Nanobody substitutions against a DUF6438 domain

An isoleucine, set in a glycine-rich loop between two cysteines, marks this site on a DUF6438 domain-containing protein from an Acidobacteriota bacterium. Neighbouring loops, strands and a helix bearing several charged residues complete the surface. All structures here were computed, and each effect came from comparing predicted interfaces, not from measurement.

Target: MAEVKIEIKRDGSSTGCIGCTAEYSASIDGNGIVNYEGYSGIRLKGKHTFSISVEQVKDLISDFKKINFFALEDKYIDKKLPNGMTQFVDHAVKITTTLTVVNKTKSVFNFYGAPKELDQLQEKIHGIIIKLQQND

Starting nanobody: EVQLVESGGGLVQAGGSLRLSCAASGSLDLIYGEGWYRQAPGKQRVVVASIASYGNTGYSNSVKGRFTISRDNAKNTVYLQMNSLKPEDTAVYYCWLGLRSGDSYWGQGTQVTVSS

Predicted complex (target, then binder):
């Protein structure tokens, strides 16, 4: 389906972990075409195209539905603690995830304080991208 | 609420080897990265080596080729194999662990002393 698109922009440059600084962008369409651009902190630099199966795309879309992605906040930059205080951090990965289904689009910026399910989905996508660019 | 327990420090002659261990326990959901920092007397704590959740490693220039970081996922333990030790490697070594959430944790530190 050409009406589905997943877009990731990942910036690990401000983390404090030398081996964790991967900076890249990627898009995955409904046919499983992956358009990737590696910027820094990652083995494969520049623009590349990969492919994943349609089954993998369907699995990812199912994951977005399970976490109710369209109902998430637009930004996660702090954490509300049970005691009513707000916690901040200076060093974390910055990830923007954009999902387009038909004519509906949602972008979520995640730095700190997002639901665990979003973190899990973003790391699943990261794992797919890392494997693709390491095996090229 | 993550706990890090370091071990393996000690006194060694120049040219010798040591292996540091850092065992992690507690709420270890989605580890983003782990690593070792060191602080020499009168100096700031600086990064030595790191390993990302997907296995990518990084080293400071002063230790490349001599130190190797590795992880045993079954034991939630990170190792630093330190070979060809020099007196300038003398420092307190700290284990660090970062969660994908952005939360991070430090160990208590273990002394490494390299005598000439």
């Amino acid at each position: 389906m050409a009406e589905v698109k997943i877009e990731i922009k990942r910036d690990g440059s401000s983390t404090g972990c030398i081996g964790c600084t991967a900076e890249y962008s990627a898009s995955i369409d409904g046919n499983g075409i992956v358009n990737y651009e590696g910027y820094s902190g990652i083995r494969l630099k520049g623009k590349h195209t990969f492919s994943i199966s349609v089954e993998q795309v369907k699995d990812l879309i199912s994951d977005f539905k399970k976490i109710n992605f369209f109902a998430l906040e637009d930004k996660y930059i702090d954490k509300k603690l049970p005691n009513g205080m707000t916690q901040f951090v200076d060093h974390a990965v910055k990830i923007t995830t954009t999902l387009t289904v038909v004519n509906k689009t949602k972008s979520v910026f995640n730095f700190y304080g997002a639901p665990k399910e979003l973190d899990q989905l973003q790391e699943k996508i990261h794992g797919i991208i890392i494997k693709l660019q390491q095996n090229d | 609420e993550v706990q890090l327990v370091e071990s393996g420090g000690g006194l060694v002659q120049a040219g010798g080897s040591l292996r540091l261990s850092c065992a992690a326990s507690g709420s270890l959901d989605l580890i983003y990265g782990e690593g070792w920092y060191r602080q020499a007397p009168g100096k700031q704590r600086v990064v030595v080596a790191s390993i990302a959740s997907y296995g990518n490693t990084g080293y400071s220039n002063s230790v490349k080729g001599r130190f190797t970081i590795s992880r045993d996922n079954a034991k939630n333990t990170v190792y630093l194999q330190m070979n060809s030790l020099k007196p300038e490697d003398t420092a307190v070594y700290y284990c660090w662990l970062g969660l994908r959430s952005g939360d991070s944790y430090w160990g208590q530190g273990t002394q490494v002393t390299v005598s000439s």

Residues are numbered sequentially along each chain, without an antibody numbering scheme. All substitutions were in the nanobody, and each variant was compared with the parent sequence, the best design up to that point.

1. Y54->F in CDR2 left predicted binding essentially unchanged. Both rings lay against target H126, and phenylalanine also reached G127. The tyrosine hydroxyl seemed to add little, and the parent sequence kept Y54.

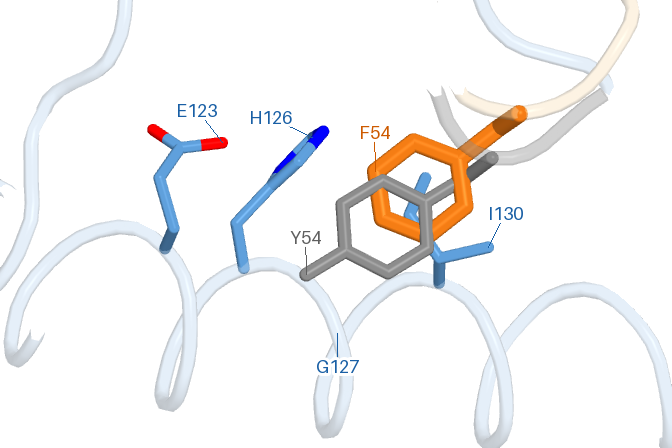
Y54->F beside target H126 and G127, with the old side chain gray, the new one orange and target residues blue. Here and below, any dashes link polar atoms that lie close in one sampled model; the text goes by what most predictions agree on, which may be fewer bonds.

2. Y32->S in CDR1 underperformed in silico. Tyrosine had rested against target T15, C20 and V93 and hydrogen-bonded to the C20 backbone. The variant could not be placed reliably, perhaps because serine was too small and polar to cover this largely nonpolar patch.

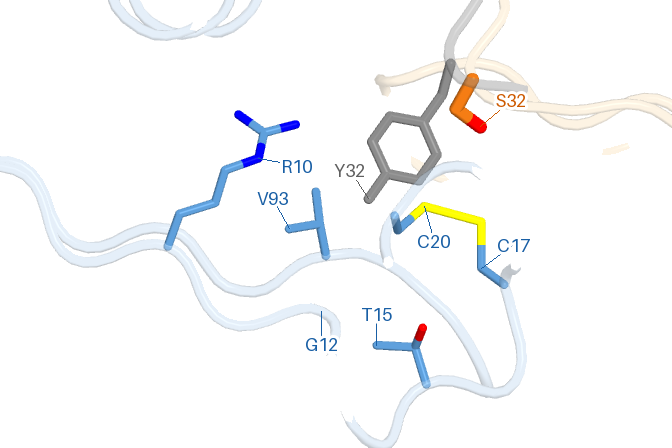
Y32->S near target T15, C20 and V93.

3. D103->G in CDR3 was predicted to impair binding. Aspartate had formed a salt bridge with target K79 and a hydrogen bond with Y112. Glycine could supply neither, which may explain why the model found no convincing arrangement for the complex.

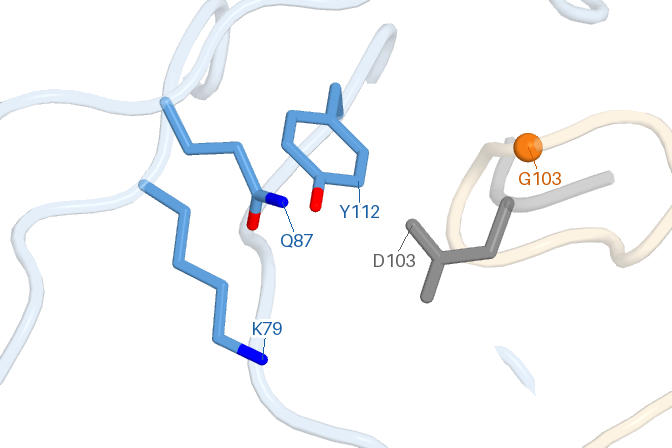
D103->G near target K79 and Y112.

4. N56->G in CDR2 together with D103->E came out far behind in the prediction. N56 had only grazed target G19, while D103 had engaged K79 and Y112. Glutamate kept the charge but may have carried it too far out. With the binding mode uncertain and both substitutions present, neither could be singled out.

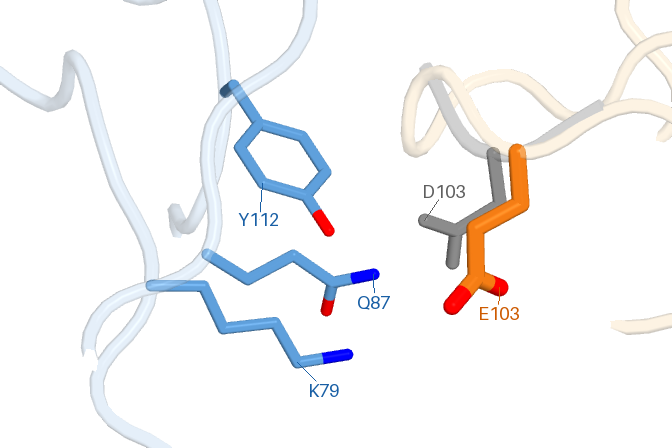
D103->E near target K79 and Y112.

5. G102->H in CDR3 was predicted to diminish binding sharply. Glycine had brushed target V89, A92 and Y112, and histidine yielded no dependable complex. Such light contact can mean that a backbone passes too close to leave room for a side chain.

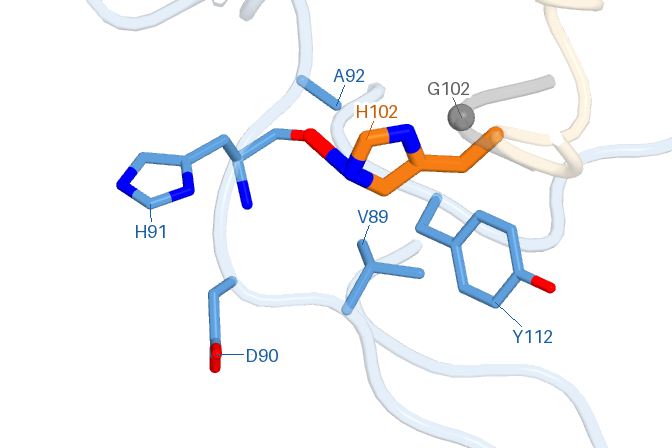
G102->H among target V89, A92 and Y112.

6. Y32->L outperformed the parent sequence in silico. Leucine maintained the contacts with target T15, C20 and V93 while giving up the hydrogen bond to the C20 backbone. Given the serine result, a nonpolar side chain of suitable size appeared to matter more than that bond. L32 was carried forward.

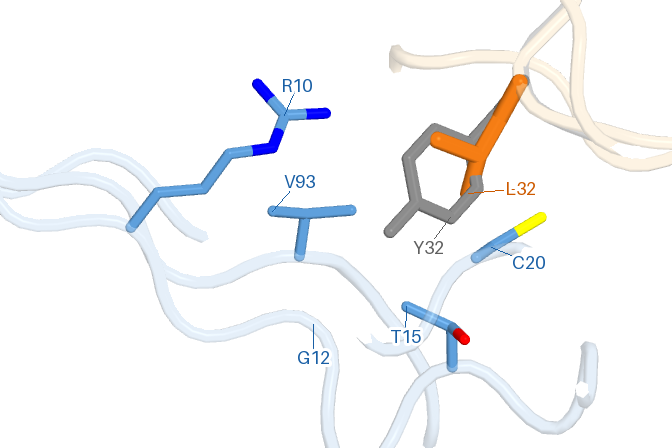
Y32->L against target T15, C20 and V93.

7. G102->Q was predicted to impair binding severely. Glycine had skimmed target V89, H91, A92 and Y112, whereas the variant had no well-defined position on the target. Flexible glutamine fared as poorly as histidine, suggesting a shortage of space or a backbone shape that required glycine.

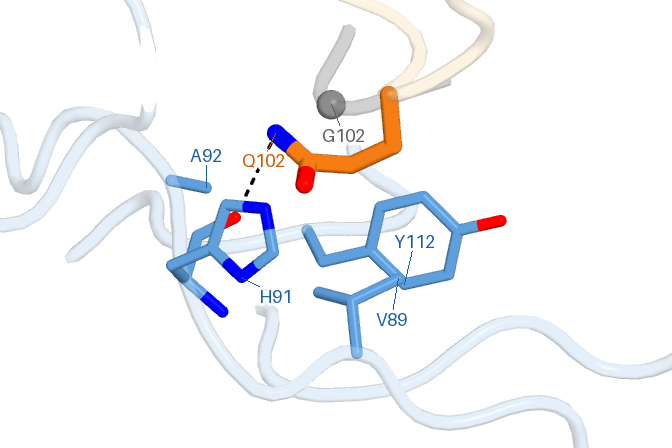
G102->Q among target V89, H91, A92 and Y112.

8. G58->R in CDR2 came out behind in the prediction. Where glycine had hardly met target I18 and G19, arginine pressed against both and hydrogen-bonded to the I18 backbone. However, nanobody S50 lost its own bond to that backbone, A52 lost target C20, and L30 lost target E123. The added bulk probably disturbed the wider fit.

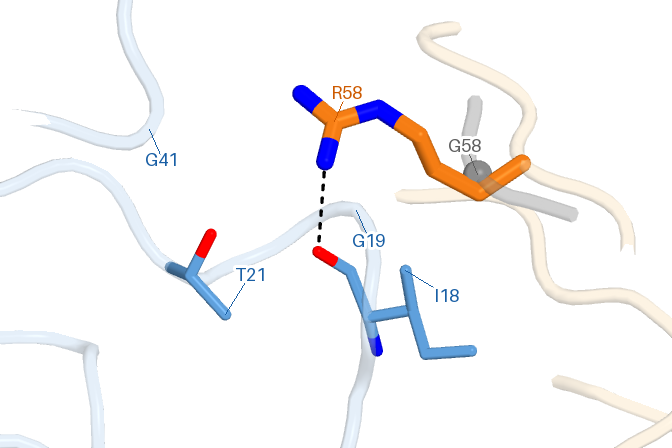
G58->R beside target I18 and G19.

9. L30->H in CDR1 with S50->I in CDR2 underperformed badly in silico. L30 had lain along target D119, Q120 and E123, and S50 had touched C17 and hydrogen-bonded to the backbone of I18 and G19. Isoleucine's side chain cannot make such bonds, but no reliable complex emerged, and either substitution could have been responsible.

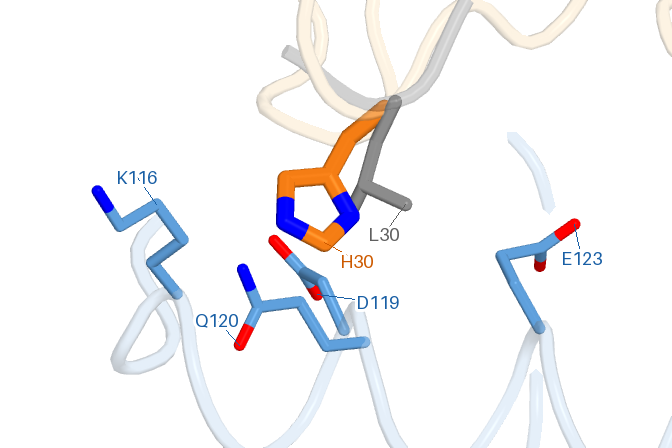
L30->H, overlaid on the parent's pose, near target D119, Q120 and E123.

10. R100->N and D103->H, both in CDR3, were predicted to diminish binding greatly. R100 had formed salt bridges with target D119 and E123 and a hydrogen bond with Q122, while D103 had paired with K79. Removing both charges left the placement unresolved, and their separate effects could not be distinguished.

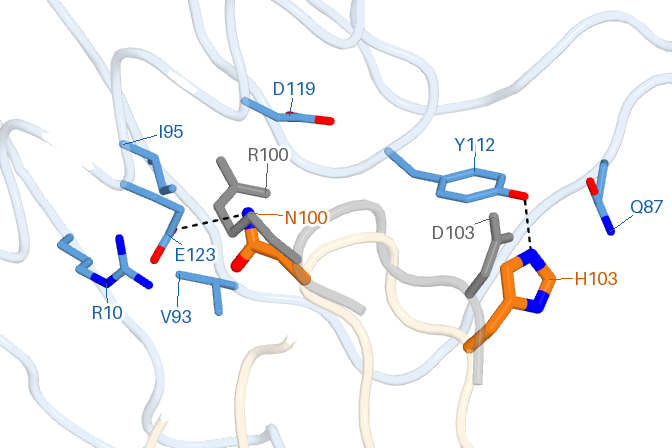
R100->N and D103->H near target Y112, D119 and E123.

11. G102->F fell far behind the parent sequence in the prediction. The glancing contacts with target V89, H91, A92 and Y112 gave way to an uncertain binding mode. A nonpolar ring did no better than the polar replacements, again pointing to size or backbone geometry.

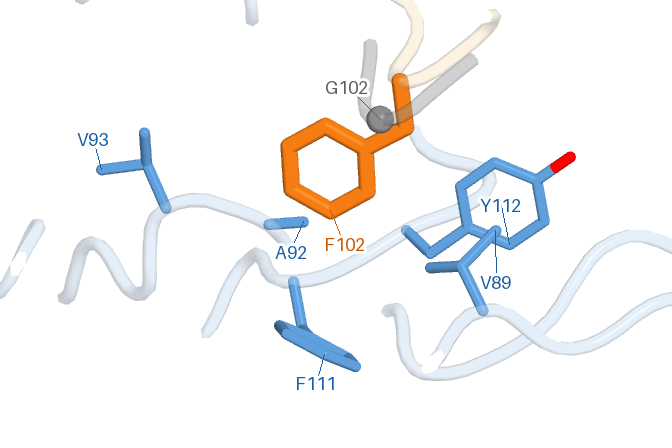
G102->F, overlaid on the parent's pose, near target V89, A92 and Y112.

12. G33->A in CDR1 with Y59->M in CDR2 was predicted to impair binding. Glycine had lightly touched target C17 and C20; alanine settled against C17, while neighbouring nanobody L32 lost target T15. Position 59 stayed marginal to target I18. The added methyl may have shifted CDR1, though this variant did not isolate it.

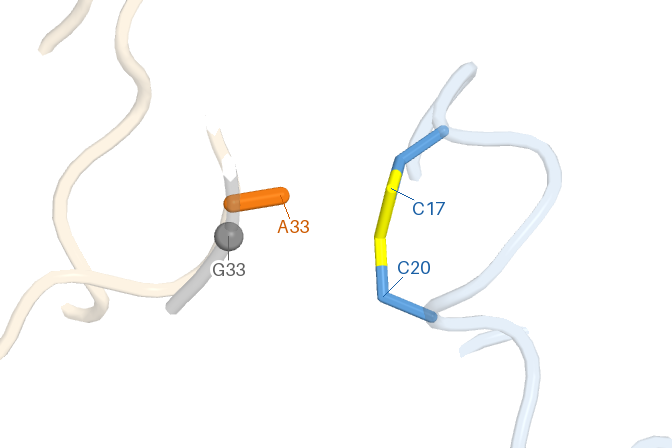
G33->A beside target C17 and C20.

13. A52->F in CDR2 with G102->Y underperformed by a wide margin in silico. A52 had nestled against target C20, and G102 had passed close to V89, H91, A92 and Y112. No trustworthy complex was obtained. The outcome matched the other replacements of G102, so it revealed little about position 52.

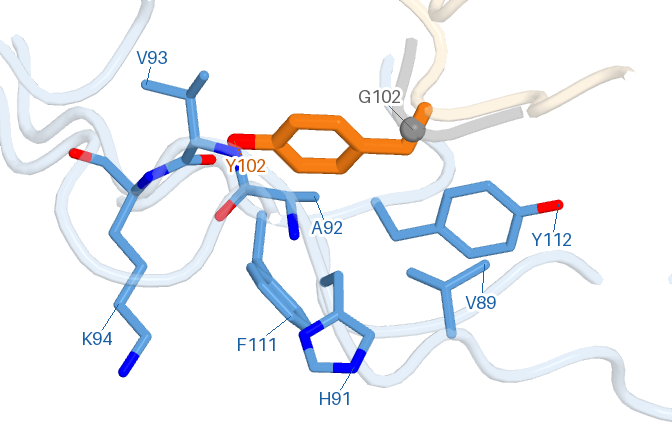
G102->Y, overlaid on the parent's pose, near target V89, H91, A92 and Y112.

14. Y59->F made no appreciable difference in the prediction. Either ring only grazed target I18, consistent with a peripheral position where the hydroxyl mattered little. Y59 stayed in the parent sequence.

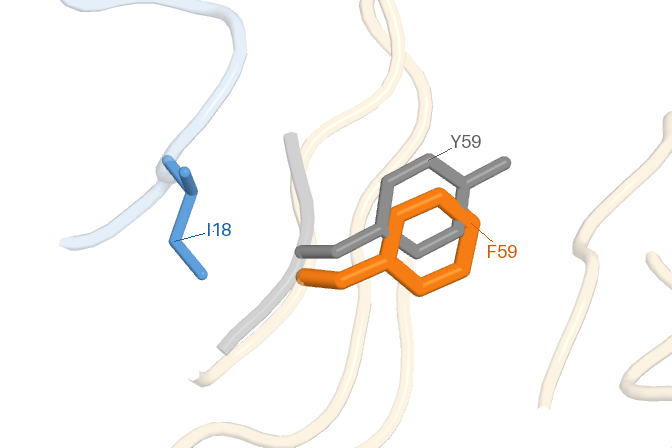
Y59->F beside target I18.

15. S50->D was predicted to boost binding substantially. Aspartate preserved serine's contact with target C17 and its hydrogen bonding to the I18 and G19 backbone, and added close contact with I18. Nanobody Y54 also reached target I130. A carboxylate is a strong acceptor for backbone NH groups and probably held this loop more firmly. D50 joined L32 in the parent sequence.

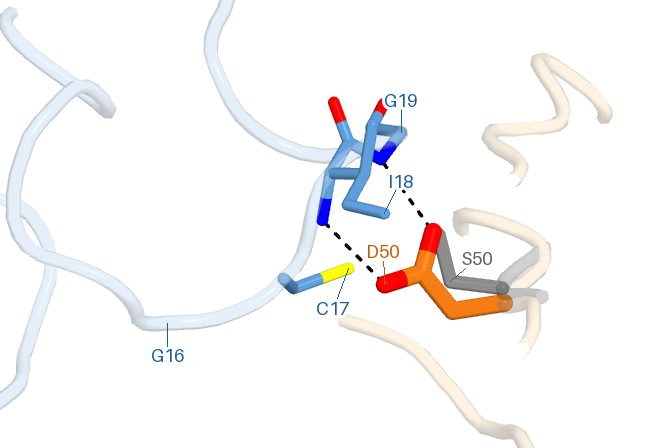
S50->D against target C17, I18 and G19.

16. L32->Y, restoring the original residue, came out behind in the prediction. Both side chains touched target T15 and C20, and tyrosine did not regain its earlier backbone hydrogen bond. The contacts did not explain the gap, but the preference for leucine held with D50 present.

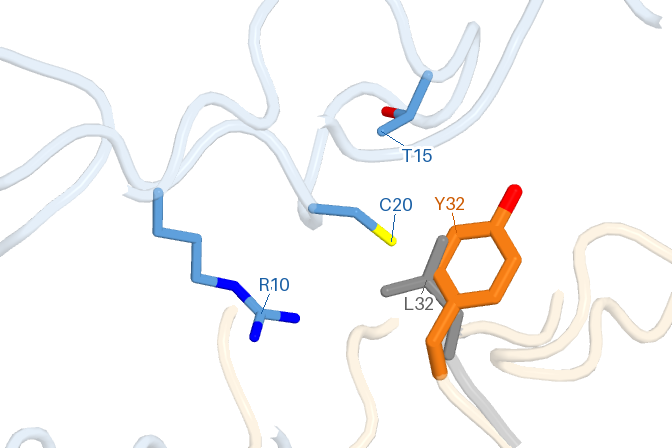
L32->Y near target T15 and C20.

17. L99->Y with R100->V, both in CDR3, was predicted to improve binding. Neither residue at 99 made lasting contact with the target. Valine still rested against target D119 and E123, but gave up arginine's salt bridges to them, its hydrogen bond to Q122 and its contacts with V93 and I95. Nanobody L30 gained contact with target K116. Arginine had sat near the positively charged target R10, so relief of repulsion may have helped, although neither substitution was tested alone. Both were carried forward.

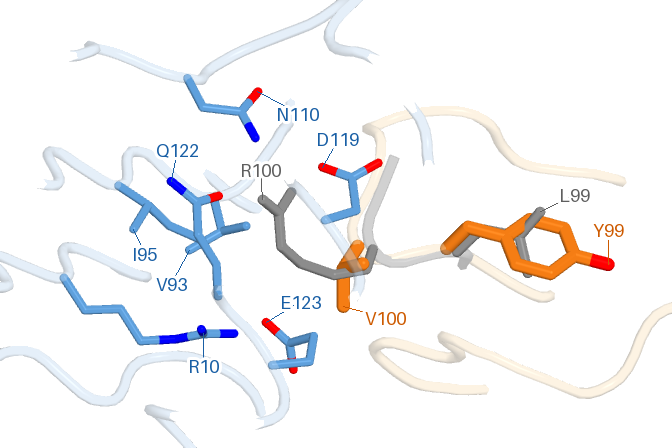
R100->V and L99->Y, with target R10, D119, Q122 and E123.

18. G58->P underperformed in silico. Proline made fuller contact with target I18 and G19 than glycine had. As with arginine, more contact brought no benefit, suggesting that this position needed glycine's small size or backbone freedom.

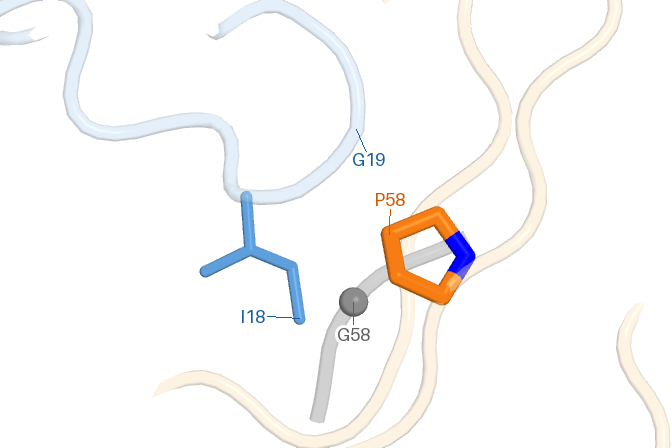
G58->P beside target I18 and G19.

The best design combined Y32->L, S50->D, L99->Y and R100->V. It came out far ahead of the starting nanobody in the prediction, with a confidently modelled interface.

Final nanobody: EVQLVESGGGLVQAGGSLRLSCAASGSLDLILGEGWYRQAPGKQRVVVADIASYGNTGYSNSVKGRFTISRDNAKNTVYLQMNSLKPEDTAVYYCWLGYVSGDSYWGQGTQVTVSS

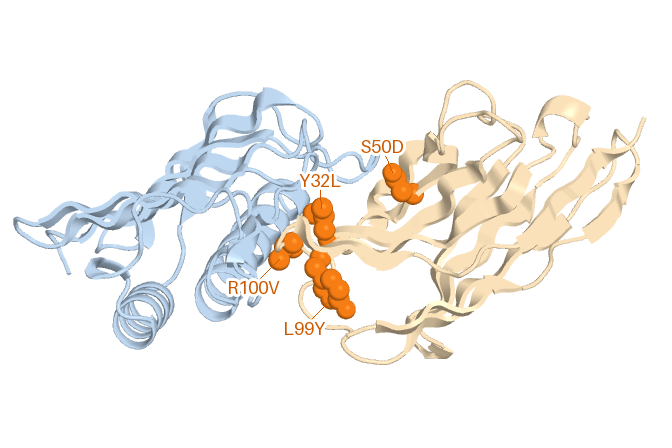
The final complex, with the target pale blue, the nanobody pale orange and side chains that differ from the start as orange spheres.

The predictions favored a close fit around the target loop from T15 to C20. Aspartate at nanobody position 50 bonded to the loop's backbone, and leucine at 32 covered T15 and C20 better than tyrosine or serine. Nanobody Y37 hydrogen-bonded to the target G16 backbone, while V47, W96 and A52 supplied nonpolar contact with target I18, C17 and C20, respectively.

Along the target helix, nanobody D29 paired with K116, L30 and V100 lay against D119 and E123, and either tyrosine or phenylalanine at 54 suited H126. Arginine's salt bridges at 100 were dispensable, at least with valine there and tyrosine at 99. The predictions also favored keeping aspartate at 103, facing target K79 and Y112. They argued against shrinking position 32 to serine, against adding bulk at 58 and, most strongly, against replacing the glycine at 102.